Substitutions in a nanobody against a cupin domain protein

The target is a eukaryotic cupin type-2 domain-containing protein: MLRPFQSRPLATNGHKLREDGSRPRPVPTAALKVEKWDERRDGSLSKASVAEKLRKQGYTTNFYTFNPGTVFPDHSHQCHKKDSIVSGRMLFRMKGEEIVLQPGDMLEVPKGATHYAAVVGADPVVFVDASKK

The starting nanobody, numbered sequentially along its chain, is: EVQLQASGGGFVQPGGSLRLSCAASGATSSIGVMGWFRQAPGKEREFVSAILFMMDGIHYYADSVKGRFTISRDNSKNTVYLQMNSLRAEDTATYYCAWSNEVTLFFRFDYWGQGTQVTVSS

The structures and binding effects described here are all predictions, not measurements.

Is the L52F+D56T+I58R+F106Y variant predicted to bind better, worse or about the same? Far worse. In the starting binder, CDR2 residues L52 and I58 rest against target F72, and D56 hydrogen bonds to target H77, while F106 in CDR3 has no steady partner. The variant cannot be placed reliably. Bulkier side chains may crowd F72, but no single substitution can be blamed. The starting design remains the parent, the best design so far and the basis of each new variant.

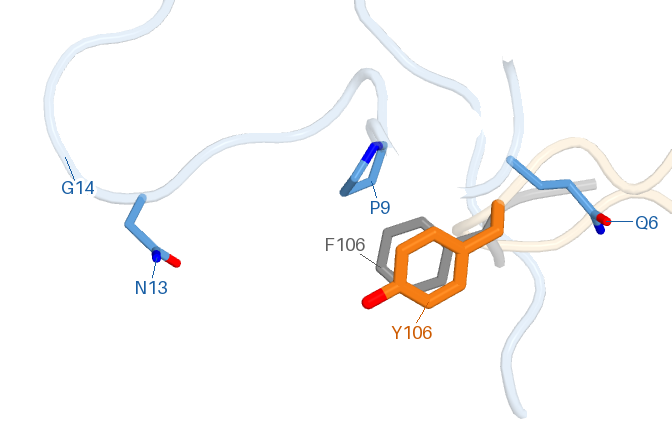
F106Y near target Q6, P9, N13 and G14, with the old side chain gray, the new one orange and target residues blue. Only one of the repeated predictions is pictured each time, with dashes for its possible hydrogen bonds; a bond that most other predictions lack is treated as absent in the text.

Does D56E+V103I+L105S+F107L compromise recognition of the target? No, predicted recognition is about the same. Binder E56 exchanges the bond to target H77 for a salt bridge with K81, but approaches the like-charged D129. In CDR3, I103 still meets target F72, S105 adds a hydrogen bond to the target's G69 backbone, and L107 makes no steady contact. Binder M55 loses target F66. Gains and losses may cancel, and the parent stays.

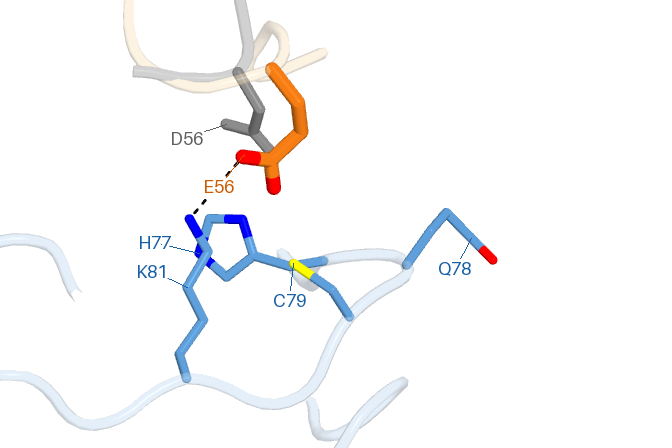
D56E with target H77, Q78, C79 and K81.

Is E102Q+F106S bad news for binding? No, the prediction is good news, and this variant becomes the parent. Neither CDR3 position had a steady contact, and now S106 only grazes target P4 and F5. The binder shifts, however, bringing its Y60 and F107 against target F5 and its W112 against target L2. This added packing may explain the gain, though neither substitution can be credited alone.

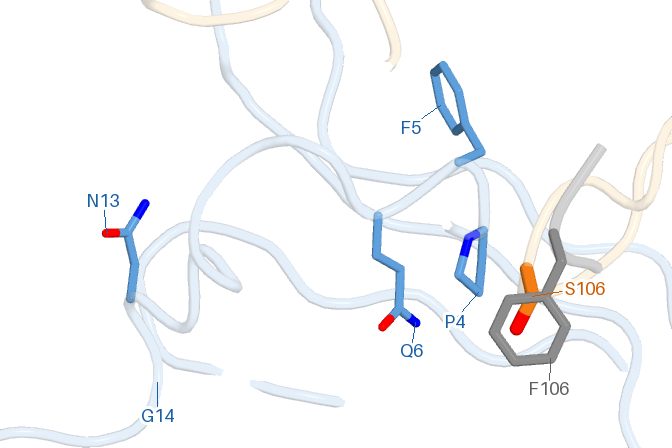
F106S with target P4, F5, Q6, N13 and G14.

What does I58H do to binding? It greatly impairs predicted binding and is dropped. The binder's isoleucine lies against target F72, H75 and H77, whereas with histidine no dependable complex emerges. A flat, polar ring probably fits poorly where a branched hydrocarbon nestles among the target's rings.

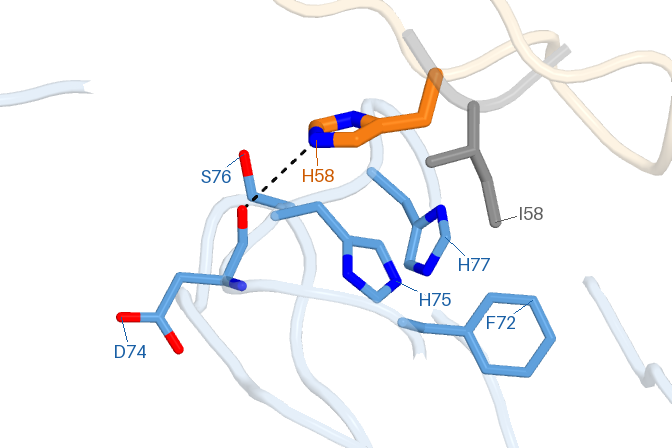
I58H with target F72, D74, H75, S76 and H77.

If the binder carried M55F, would binding get stronger? Yes, it is predicted to, and M55F is carried forward. Like methionine, this CDR2 phenylalanine hydrogen bonds to target Y64 through its backbone and touches Y64, F66, F127 and D129. It also reaches target F72. A rigid ring plausibly fills this aromatic patch better than a flexible chain, even though binder Y60 and F107 let go of target F5.

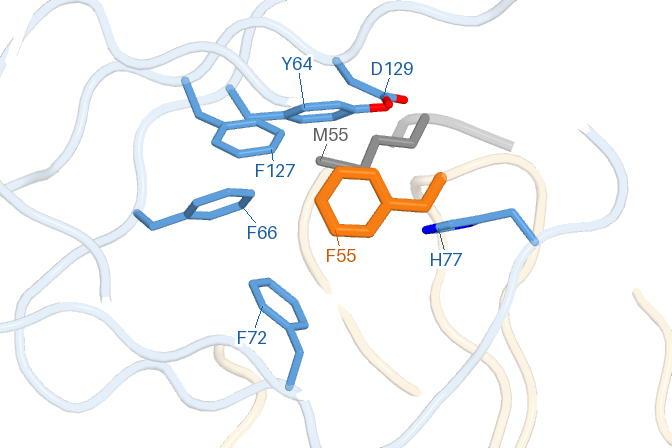
M55F with target Y64, F66, F72, H77, F127 and D129.

What is the expected effect of I31Q+G57D? Binding is expected to diminish greatly, so the parent stays. Binder position 31, in CDR1, leans on target Y64 with either side chain, and position 57, in CDR2, has no steady partner before or after. The contacts do not explain the loss.

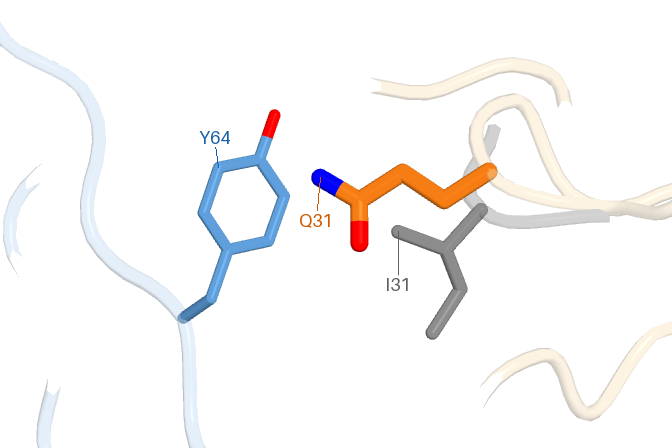
I31Q beside target Y64, with the old binder laid onto the new pose.

Does the L52Q variant come out better, worse or tied? Far worse in the prediction, and it is discarded. Binder L52 sits against the ring of target F72, and glutamine leaves the binding position uncertain. A polar amide is probably a poor replacement for this hydrophobic contact.

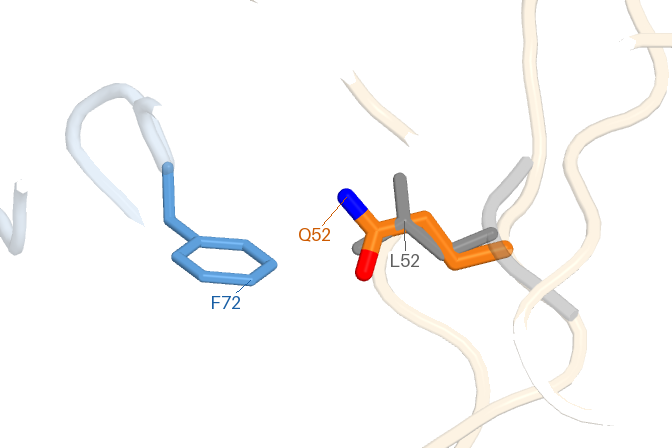
L52Q beside target F72.

Is recognition compromised by I31V+V103M? Yes, modelled recognition suffers, and neither substitution is kept. Binder V31 retains the contact with target Y64. The parent's V103 touches target F72 and forms a backbone-to-backbone hydrogen bond with target V71, but M103 gives up both and meets P73 as the binder shifts. That is a likely cause, although I31V may contribute.

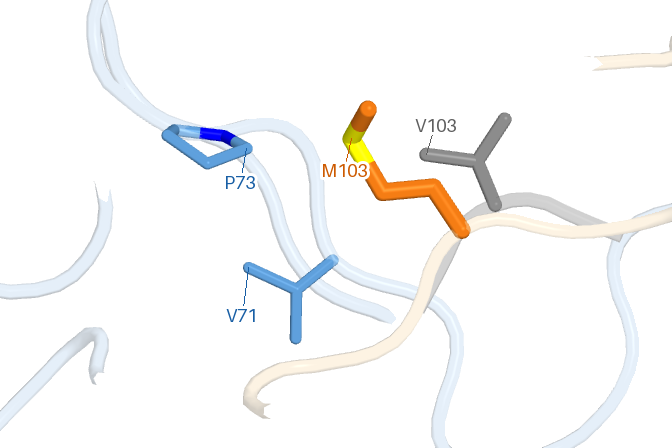
V103M with target V71 and P73, the old binder laid onto the new pose.

Would M54I be bad news for binding? Yes, predicted binding weakens, and the parent stays. In CDR2, M54 spans target Y64, F66 and F72, while isoleucine reaches only the first two. The binder moves, its I31 gaining target F66 and its I58 losing target H77. In this parent, the shorter side chain seems unable to bridge all three rings.

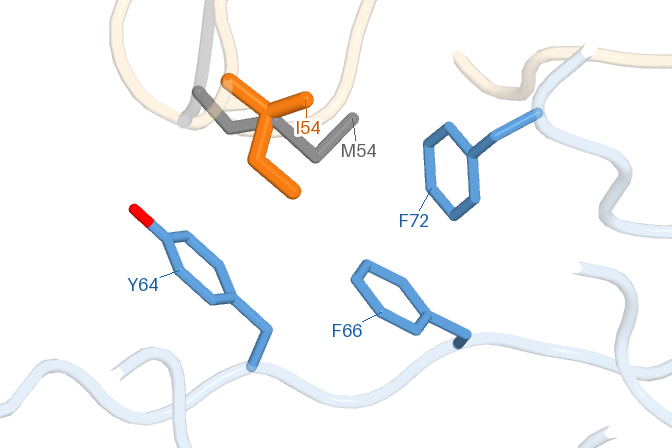
M54I with target Y64, F66 and F72.

How does I31W affect binding? It severely impairs predicted binding and is set aside. Binder I31 rests on target Y64, but the tryptophan variant has no trustworthy placement. The large indole may not fit beside this target strand.

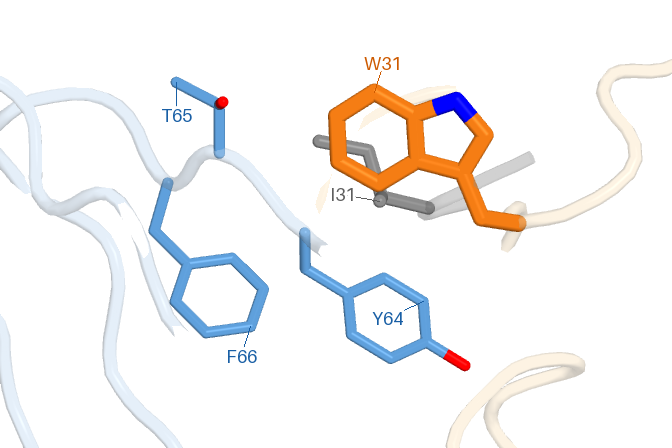
I31W with target Y64, T65 and F66.

Would I58M make binding stronger? No, it is predicted to weaken sharply, so isoleucine stays. In the current parent, I58 contacts target H75 and H77, whereas methionine contacts F72 and H75 in a shifted pose. Taken with the histidine result, this suggests that the site needs isoleucine's compact, branched shape as well as its hydrophobicity.

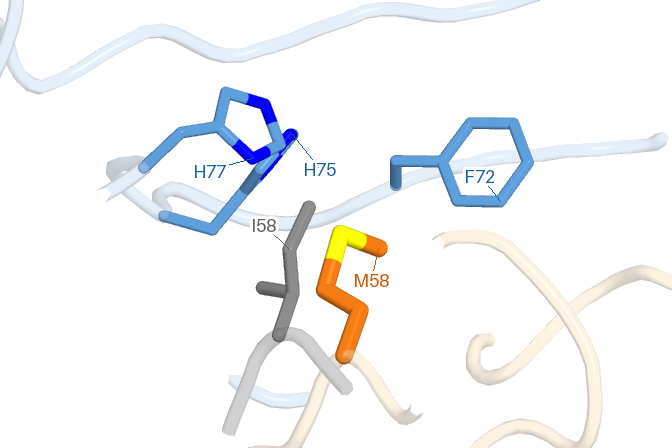
I58M with target F72, H75 and H77.

What effect is expected from I31Q+M54I+G57D+L105G? It is expected to enhance binding, and the variant becomes the parent. Binder Q31 keeps target Y64 and adds a hydrogen bond to the T65 backbone. I54 now reaches target Y64, F66 and F72, while D57 still has no steady partner. Where L105 pressed on target V71, glycine only brushes V71 and P73.

I31Q+G57D and M54I each fared poorly in the same parent. Removing the leucine may let the binder settle into a pose that suits them, but L105G is never tested alone, so the credit belongs to the combination.

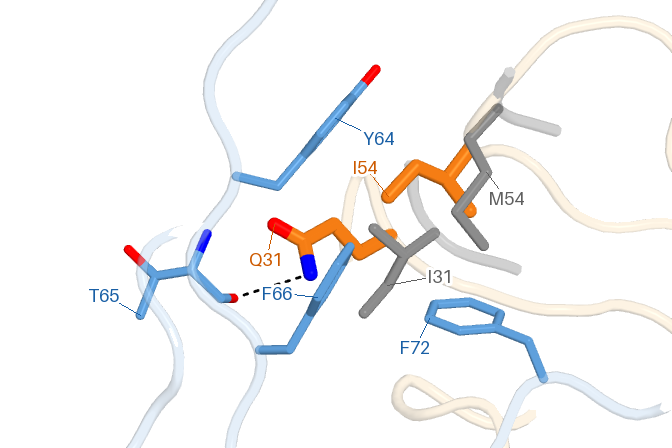
M54I and I31Q with target Y64, T65, F66 and F72.

Is the V103P variant better, worse or a tie? A predicted tie, which leaves the parent in place. Proline preserves the binder's contact with target F72 and the backbone bond with V71, and adds T70. Binder Q31 gains target F66, but binder Q102 loses its bond to the target's N67 backbone. These exchanges appear to balance.

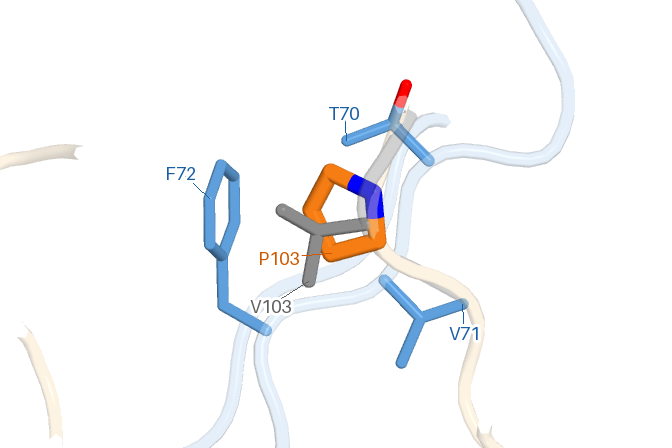
V103P with target T70, V71 and F72.

Does S100G compromise recognition? Yes, severely in the prediction, and it is not kept. This CDR3 position has no steady target contact as either residue. Yet the pose changes: binder Q31 loses its hydrogen bond to the target backbone at T65, and Q102 loses those at N67 and P68, while binder F47 picks up target F5. Serine may support a loop shape that flexible glycine cannot hold.

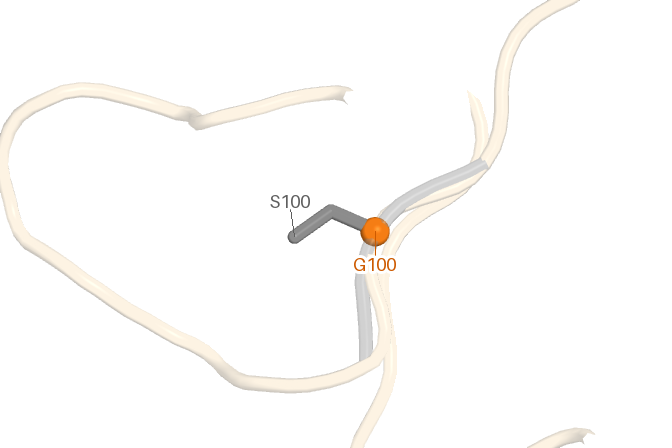
S100G, with the old binder laid onto the new pose and no target residue close enough to draw.

Is I54R+D57S+Q102V+T104V bad news for binding? Yes, the prediction is very bad news, and the parent stays. No reliable complex is found. Binder R54 would put a charge among target Y64, F66 and F72, and V102 cannot reproduce glutamine's side-chain hydrogen bonds to the target loop at N67, P68 and T70. Both are plausible causes, inseparable here from the changes at binder D57 and T104, which have little or no contact.

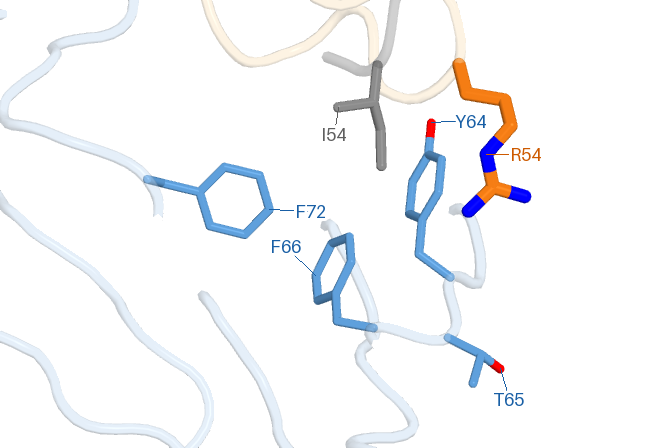
I54R with target Y64, T65, F66 and F72.

What does F107M do to binding? It impairs predicted binding and is dropped. In CDR3, F107 lies against target P73, whereas methionine meets P4 and F5. The binder shifts, its F47 gaining target F5 while its Q31 and Q102 lose their bonds to target T65 and N67, respectively. Aromatic rings pair well with proline, and that pairing may steady the pose.

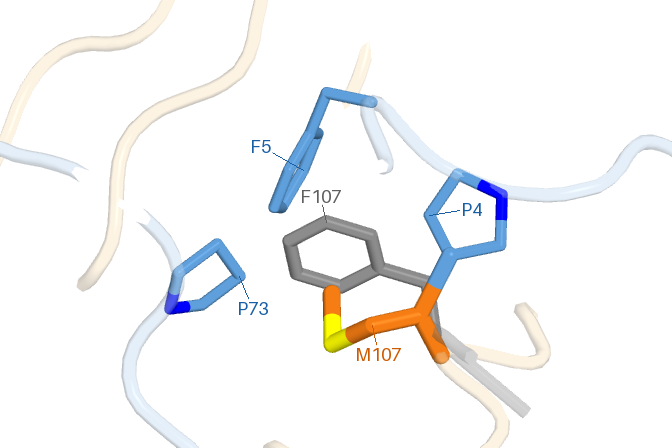
F107M with target P4, F5 and P73.

If the binder carried S100G+V103P, would it bind more strongly? No, predicted binding is much weaker, and the parent stays. Binder G100 has no steady contact. P103 keeps target F72 but lacks the backbone bond with V71, and binder Q102 loses its bonds to target N67 and P68. Since V103P alone is neutral and S100G alone is very damaging, the glycine is the likely cause.

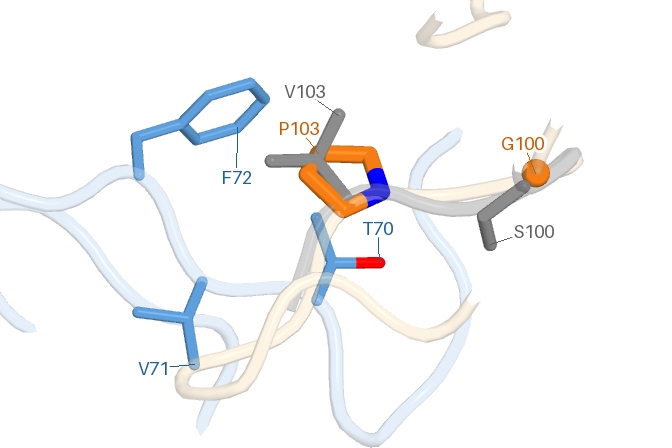
V103P and S100G with target T70, V71 and F72.

The best design overall carries I31Q+M54I+M55F+G57D+E102Q+L105G+F106S. It is predicted to bind far better than the start, with a moderately confident interface, and its sequence is: EVQLQASGGGFVQPGGSLRLSCAASGATSSQGVMGWFRQAPGKEREFVSAILFIFDDIHYYADSVKGRFTISRDNSKNTVYLQMNSLRAEDTATYYCAWSNQVTGSFRFDYWGQGTQVTVSS

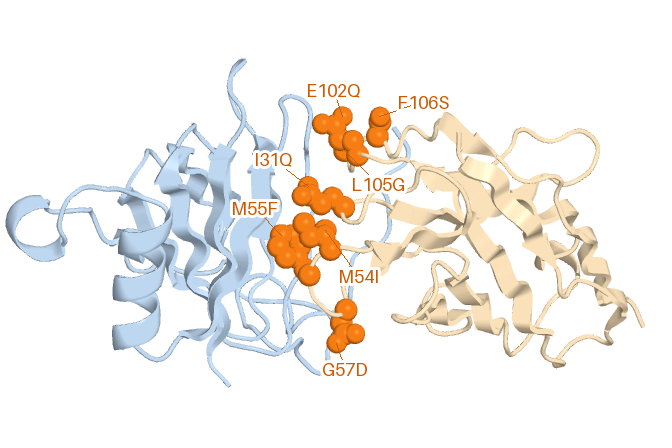
The final complex, with the target pale blue, the binder pale orange and the side chains that differ from the start as orange spheres.

The predictions favor a binder that covers the target's aromatic patch of Y64, F66, F72 and F127 with hydrophobic side chains. On the binder, that means phenylalanine at 55, leucine at 52 and, in the final combination, isoleucine at 54. Binder position 58 favors isoleucine against target H75 and H77, while the rings of binder Y60 and F107 meet target P73.

Around this core, the predictions favor hydrogen bonds, mostly to the target's backbone: from binder Q31 to T65, Q102 to N67, P68 and T70, V103 to V71, and Y60 to P73. Valine or proline suits binder position 103, and S100 is worth keeping despite having no steady contact. The predictions disfavor tryptophan at 31, glutamine at 52, histidine or methionine at 58, glycine at 100, methionine at 107 and possibly a charge at 54. They also favor judging substitutions in context, since some that lose on their own belong to the best combination.